# Fitting a minibinder to a Rhodobacterales PAS domain

The target is a PAS domain-containing protein from Rhodobacterales. The binding site spans a short helix, the neighboring loops and several strands.

Target sequence: MFTADFSASDLDPALKPLLLFWQKASHAGAFPRLAEVGLPYVGTMTNILAVFEIERTGTGEAADFKALYVRSKIINTLSTKVAGTRLSERPGFGPGSMIWTCFAEVAANPRPLLVSLPYVGPLPEYRSSTEIMLPLRGEGTTVDYVMTGVVLLEQEYLCPDRA

Starting binder, a helical protein of 88 residues: SEFRRLVRELWRLYQQFSDAADRAEAARARGDREARRAALEEMARVYREMVALVRKNPRHMSELKQIRDRNPGAFPPLMEKVERILAR

Modelled complex:
């Protein structure tokens, strides 16, 4: 499901640069601000990135998660159009889902999460997804955004090179 | 807030720019010169909108410029290349 107990060396090579970028943007124990995460080469060089806004109630609780930017073809393949939509508007992604629980955890207890979920998309060669969820601040000290990277893990079979 | 709205708009423009870049590359790979030119024109238009957005919001200009400047290969050099292709 998720863990906060991981390091860059535990990550898929495609996810590692995103975590390292996020760590470099962090200073003195403060999470990066969204404004410090622009449109770097990450967006054009890595098709794994997405950014979500945490929509909070008047009392500060997370109510939903709105996709601001989706470079990830994996995320776009799972749904028709993701950018501009809320997590609750996508079937199977609302409250009670595994993915919602992970976003809610970042919103309530901000820290990098490593997330592993069963793959339920249309591509039969994949068994699971691996995702990192990285908190970002808004204007002040509150975490108002989640930056994510997603990769798919293939099904095991005897010899991919030979079949 | 004004900053939150600015950030949303900037990231919406990032999405448009990236989508146009994907279309430009796909068109190049298949040899579709008309589609490539249209995509490059869209990239240039969106870039100009990003610049305009930063200029309209001087309170946050230094912060936004730092983001852009930390990624010099993504915008200033790339846009010079795009503009040269469009000038042909």
């Amino acid at each position: 499901m998720f863990t906060a107990d991981f390091s860059a060396s535990d990550l898929d090579p495609a996810l590692k640069p995103l975590l390292l970028f996020w760590q470099k943007a962090s200073h003195a124990g403060a999470f990066p601000r969204l404004a410090e995460v622009g449109l770097p080469y990450v967006g054009t060089m890595t098709n794994i990135l997405a950014v979500f806004e945490i929509e909070r109630t008047g009392t500060g609780e997370a109510a939903d998660f709105k996709a601001l930017y989706v470079r990830s073809k994996i995320i776009n393949t799972l749904s028709t159009k993701v950018a501009g939509t809320r997590l609750s508007e996508r079937p199977g992604f609302g409250p009670g889902s595994m993915i919602w629980t992970c976003f809610a955890e970042v919103a309530a207890n901000p820290r990098p999460l490593l997330v592993s979920l069963p793959y339920v998309g249309p591509l039969p060669e994949y068994r699971s997804s691996t995702e990192i969820m990285l908190p970002l601040r808004g204007e002040g000290t509150t975490v108002d955004y989640v930056m994510t990277g997603v990769v798919l893990l293939e099904q095991e079979y005897l010899c991919p090179d030979r079949a | 807030s004004e900053f939150r709205r600015l950030v949303r708009e900037l990231w919406r423009l990032y999405q448009q720019f990236s989508d146009a870049a994907d279309r430009a590359e796909a068109a190049r790979a298949r040899g579709d010169r008309e589609a490539r030119r249209a995509a490059l024109e869209e990239m240039a238009r969106v870039y100009r909108e990003m610049v305009a957005l930063v200029r309209k919001n001087p309170r946050h200009m230094s912060e936004l410029k730092q983001i852009r400047d930390r990624n010099p290969g993504a915008f200033p050099p790339l846009m010079e290349k795009v503009e040269r292709i469009l000038a042909r």

All structures and effects here are computed, so real binding may differ. Each step makes one or two mutations in the parent, the best binder so far, and is compared with it.

## Helix 1 and the target's strands

If F3Y were made, would you expect a stronger or weaker binder?

Result: Much stronger, by prediction, so this becomes the parent. Near the start of binder helix 1, F3 rests against target A35 and E139, whereas Y3 lies against G138 and E139. Tyrosine keeps the ring and adds a hydroxyl, which may suit this polar loop, though no new hydrogen bond appears there. Binder L78 also reaches target Y41.

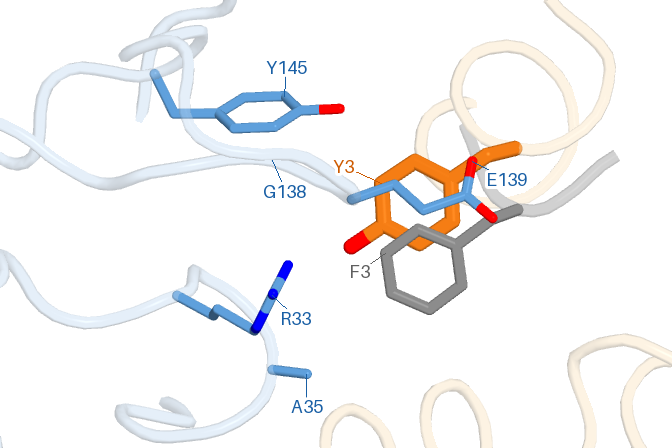
F3Y near target A35, G138 and E139, with the old side chain gray, the new one orange and the target blue. Throughout, dashed lines are the polar contacts of just the one model drawn; the text counts only contacts that most of the models share.

With R8K+L78V, is binding tightened or loosened?

Result: Loosened, in the model. Binder R8 forms salt bridges with target E53 and E55. Lysine, with its more compact charged group, keeps only the E53 bridge and touches L68. In binder helix 4, the shorter V78 loses target Y41. The whole binder shifts, and either mutation could be responsible.

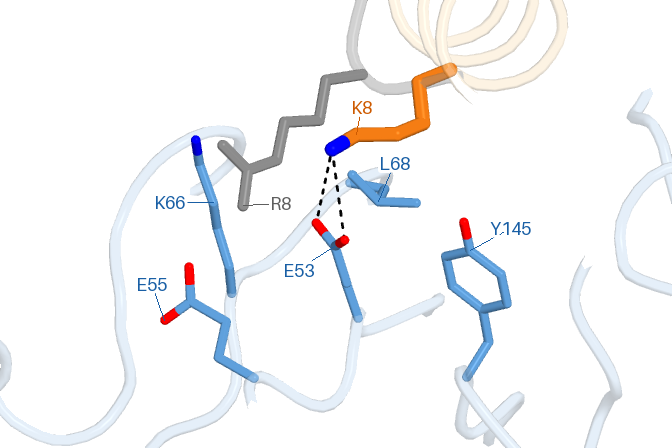
R8K beside target E53, E55, K66 and L68.

Would Y14I+Q15N hurt the binder's grip?

Result: Yes, binding is predicted to weaken. Binder Y14 touches target L39, Y41 and Y69 and hydrogen-bonds to the L39 backbone; isoleucine retains only Y69. Shortening binder Q15 moves its hydrogen bond from the backbone of target V70 to that of L68 and gives up A83. Lost reach at either position may explain the decline.

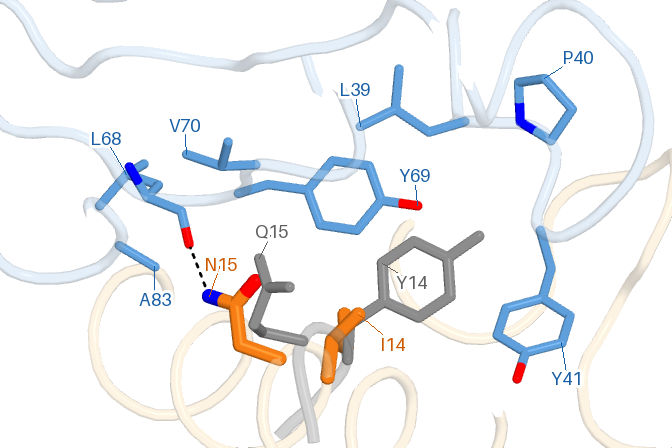
Y14I+Q15N among target L39, Y41, L68, Y69, V70 and A83.

## Helix 3 and the hydrophobic patch

Does E63S weaken or strengthen binding?

Result: Neither; the prediction is steady, and the parent stays. In binder helix 3, glutamate and serine both touch target A35. E63 has no salt bridge in this parent, so removing its charge probably costs little.

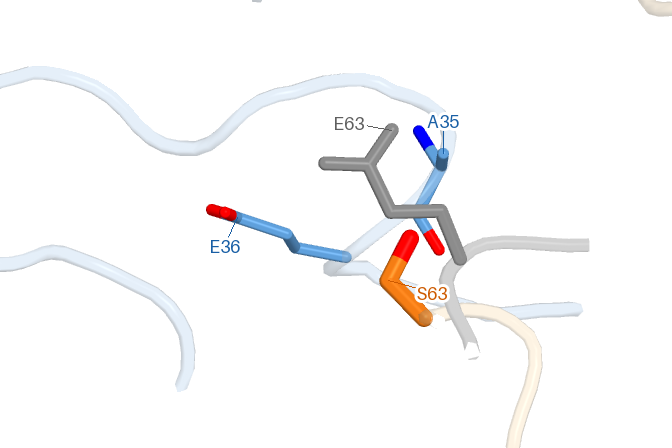
E63S near target A35 and E36, with the old binder overlaid on the new pose.

Does W11F+Q66L strengthen the binder's hold?

Result: Yes, the modelled hold is stronger, and both mutations carry forward. Binder F11 meets the same target residues as tryptophan: L34, L39, V51, L68 and Y69. Binder L66, like glutamine, touches target A35. A smaller ring may fit the hydrophobic patch better, or leucine may be a better partner for alanine's methyl group. Binder E63 also gains a salt bridge to target R33, but the mutations cannot be credited separately.

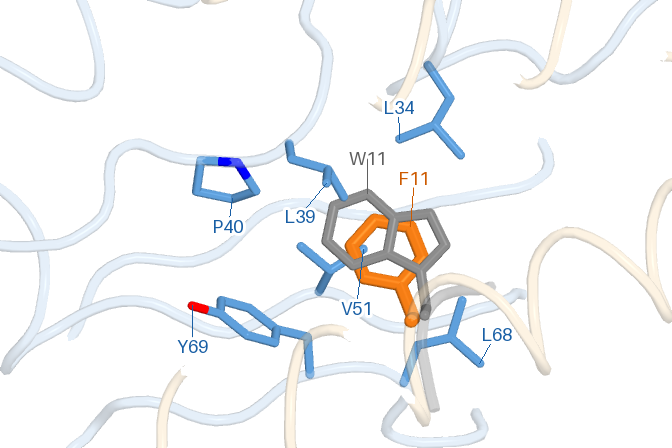
W11F among target L34, L39, V51, L68 and Y69.

If K65R were made, would the binder be stronger or weaker?

Result: Neither; it is predicted to be comparable, and is not kept. This helix 3 position stays positive and has no lasting target contact with either side chain.

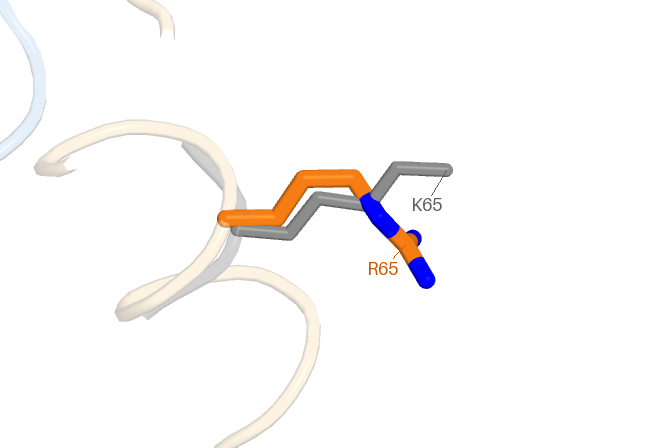
K65R, with no target residue close enough to draw.

With M61R, does binding tighten or loosen?

Result: Seemingly neither, by prediction, so the parent stands. The mutation adds charge to helix 3, but neither side chain engages the target. Binder Y14 loses its hydrogen bond to the target P40 backbone without evident cost.

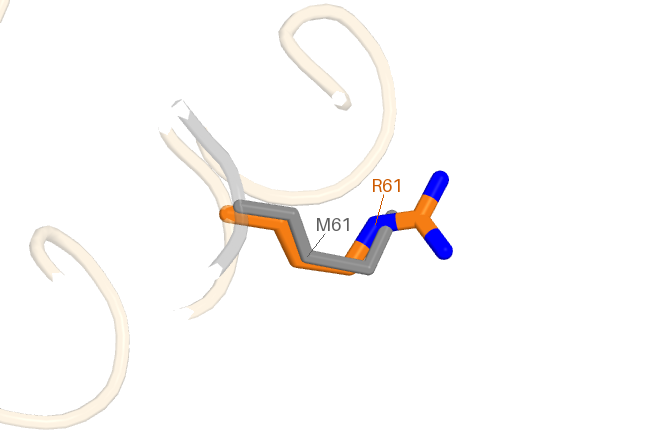
M61R, with no target residue in drawing range.

## Along the face of helix 1

Would Y14W+F17L hurt the grip?

Result: No, binding is expected to hold steady, and the parent is unchanged. Binder W14 keeps target Y69 but gives up L39, V42 and the hydrogen bond to P40. Binder F17 only grazes target V42, and leucine loses that touch. The contacts do not explain why these losses are tolerated.

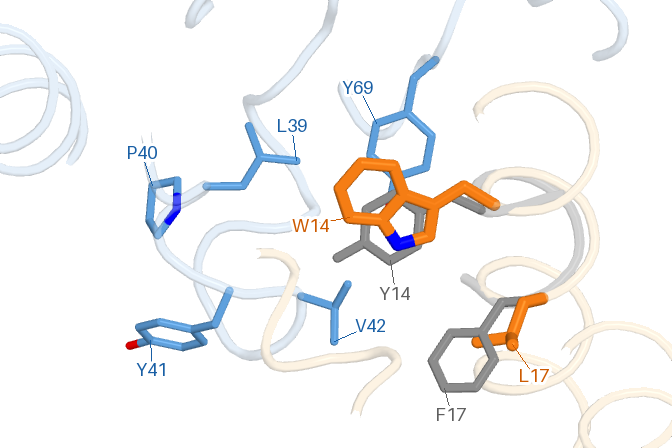
Y14W+F17L near target L39, P40, V42 and Y69.

Does S18A weaken or strengthen binding?

Result: Neither, in the model, so serine stays. Alanine still sits against target Y69 and R71 but lacks the hydroxyl that hydrogen-bonds to Y69. That bond appears dispensable.

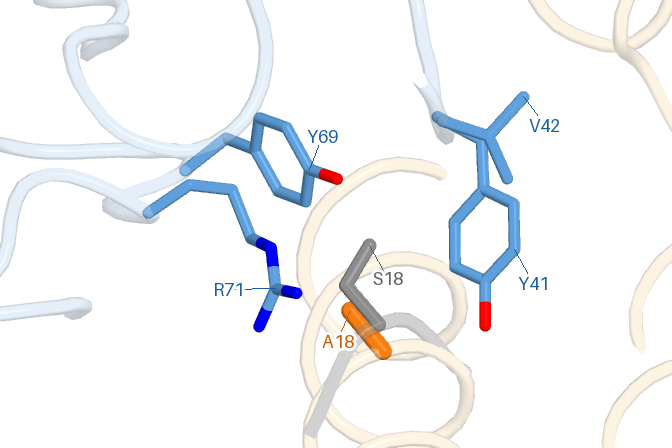
S18A beside target Y69 and R71.

Does R4E+R68K strengthen the hold?

Result: No, predicted binding gets far weaker. Binder R4 forms salt bridges with target E53 and D144 and a hydrogen bond to the I54 backbone. Glutamate loses all of these, only brushing target E139 and Y145, and the binder shifts. K68, in binder helix 3, loses arginine's faint contact with target L39. Reversing a charge beside an acidic patch is the likelier cause, though it is not tested alone.

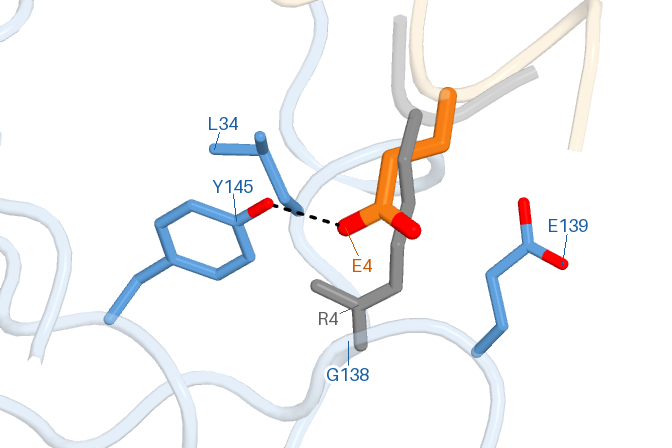
R4E near target E139 and Y145, with the old binder overlaid on the new pose.

## Around the target's short helix

If V7Y+I67L were made, would you expect a stronger or weaker binder?

Result: Weaker, by prediction. Binder V7 fits against target L34 and Y145, while the bulkier tyrosine keeps only Y145. Binder I67 touches target L34, A35 and L39, with a backbone hydrogen bond to L39; leucine keeps only L34. Both replacements lack branching next to the backbone, so shape may matter at either site.

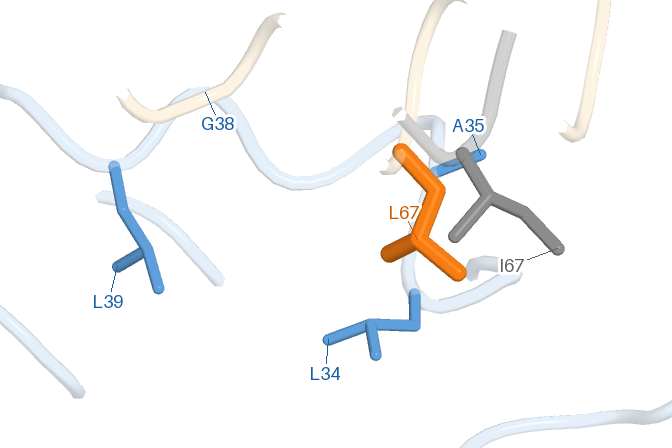
I67L near target L34, A35 and L39.

With M61R+R68M, is binding tightened or loosened?

Result: Tightened, according to the model, making this the new parent. Binder position 61 still has no steady target contact, and M68 grazes target L39 just as arginine does. Since M61R alone changes little, the gain probably comes from R68M or the pairing. An uncharged side chain may be more comfortable beside leucine, but the contacts offer no clear explanation.

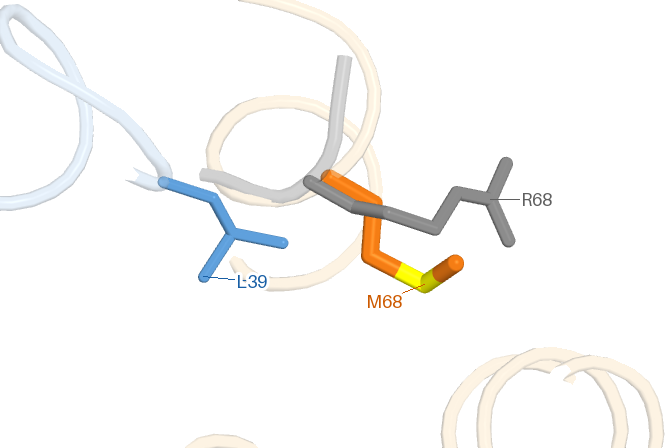
R68M beside target L39.

Would K56R+E63D hurt the grip?

Result: No, the computed grip is about the same, and the pair is dropped. Binder position 56, in helix 2, stays clear of the target. Though shorter, binder D63 preserves both the salt bridge to target R33 and the contact with A35.

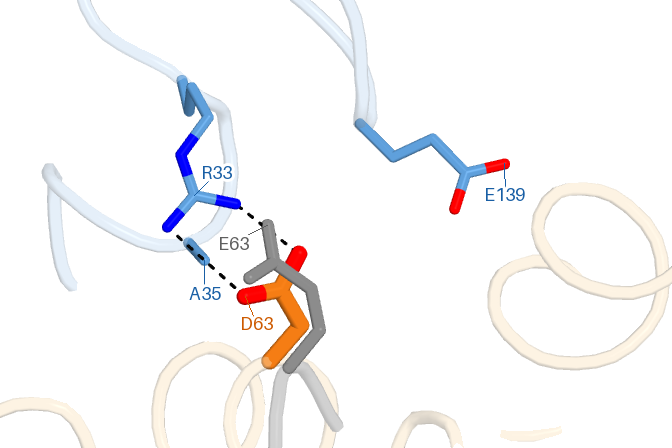
E63D, from K56R+E63D, near target R33 and A35.

Does E63D+E83R weaken or strengthen binding?

Result: Neither; predicted binding is steady, and the parent remains. Binder D63 again holds target R33 and A35. The charge reversal at binder position 83, in helix 4, involves no target contact before or after, which may be why it is tolerated.

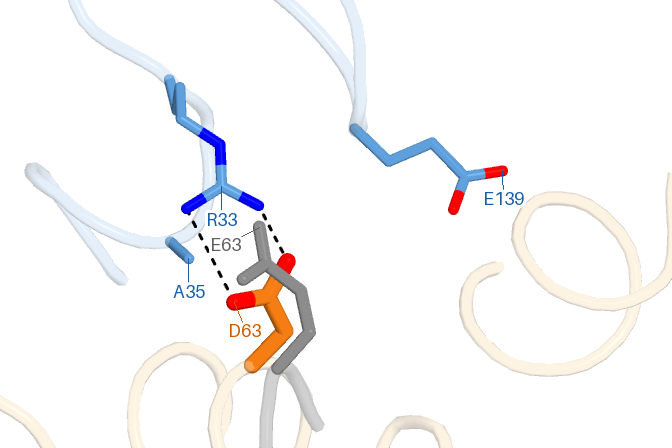
E63D, from E63D+E83R, near target R33 and A35.

## The basic edge

Does Q15E+D22P strengthen the hold?

Result: No, modelled binding stays roughly where it is, and neither mutation is kept. Binder E15 retains glutamine's contacts and adds salt bridges to target R71 and K81. Proline, a poor helix former, removes binder D22's bridge to target R71, while binder D19 gains one. Gains and losses may cancel.

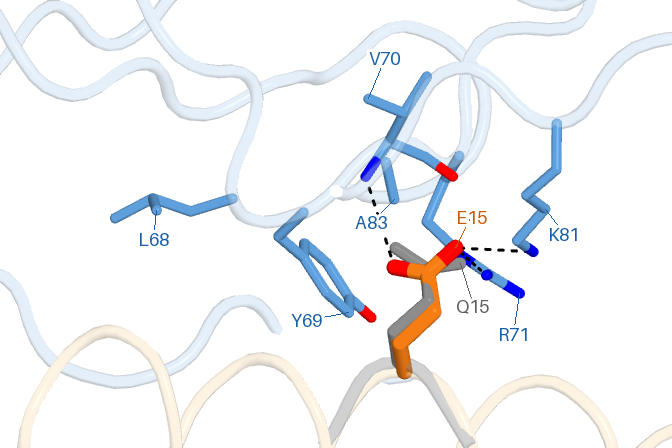
Q15E among target Y69, V70, R71, K81 and A83.

## What the target wants

The best design carries F3Y+W11F+M61R+Q66L+R68M and is predicted to bind far better than the start.

Its sequence: SEYRRLVRELFRLYQQFSDAADRAEAARARGDREARRAALEEMARVYREMVALVRKNPRHRSELKLIMDRNPGAFPPLMEKVERILAR

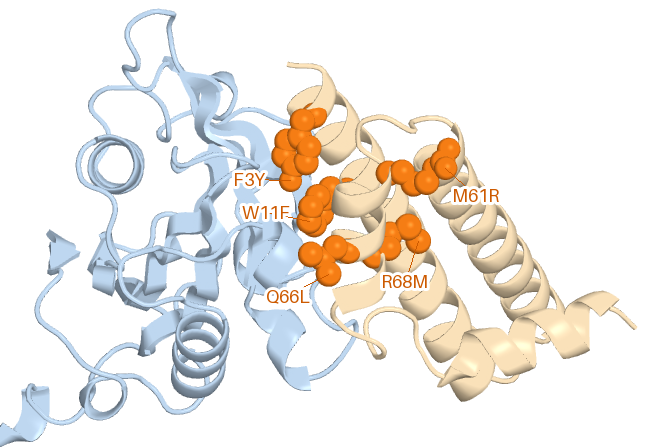
The final complex, with the target pale blue, the binder pale orange and mutated side chains as orange spheres.

The predictions favor a binder whose first helix follows the target's changing chemistry. Y3 beside the target's G138 and E139 has the clearest support. Binder R4 and R8 supply positive charge to target E53, E55 and D144, while V7 and F11 cover the hydrophobic surface around target L34. Further along, an aromatic at binder position 14 and glutamine or glutamate at 15 flank target Y69, and acidic residues face target R71 and K81.

In helix 3, the favored design places nonpolar L66 and I67 against target A35, with I67 and, faintly, M68 meeting target L39. Binder positions 18 and 63 tolerate smaller side chains, and the swaps at 56, 65 and 83 appear to offer little.

The modelled setbacks all come from paired mutations, so the cautions are tentative. Avoid negative charge at binder position 4 above all, and be wary of lysine at 8, bulk at 7, shorter side chains at 14, 15 and 78, and a change of shape at 67.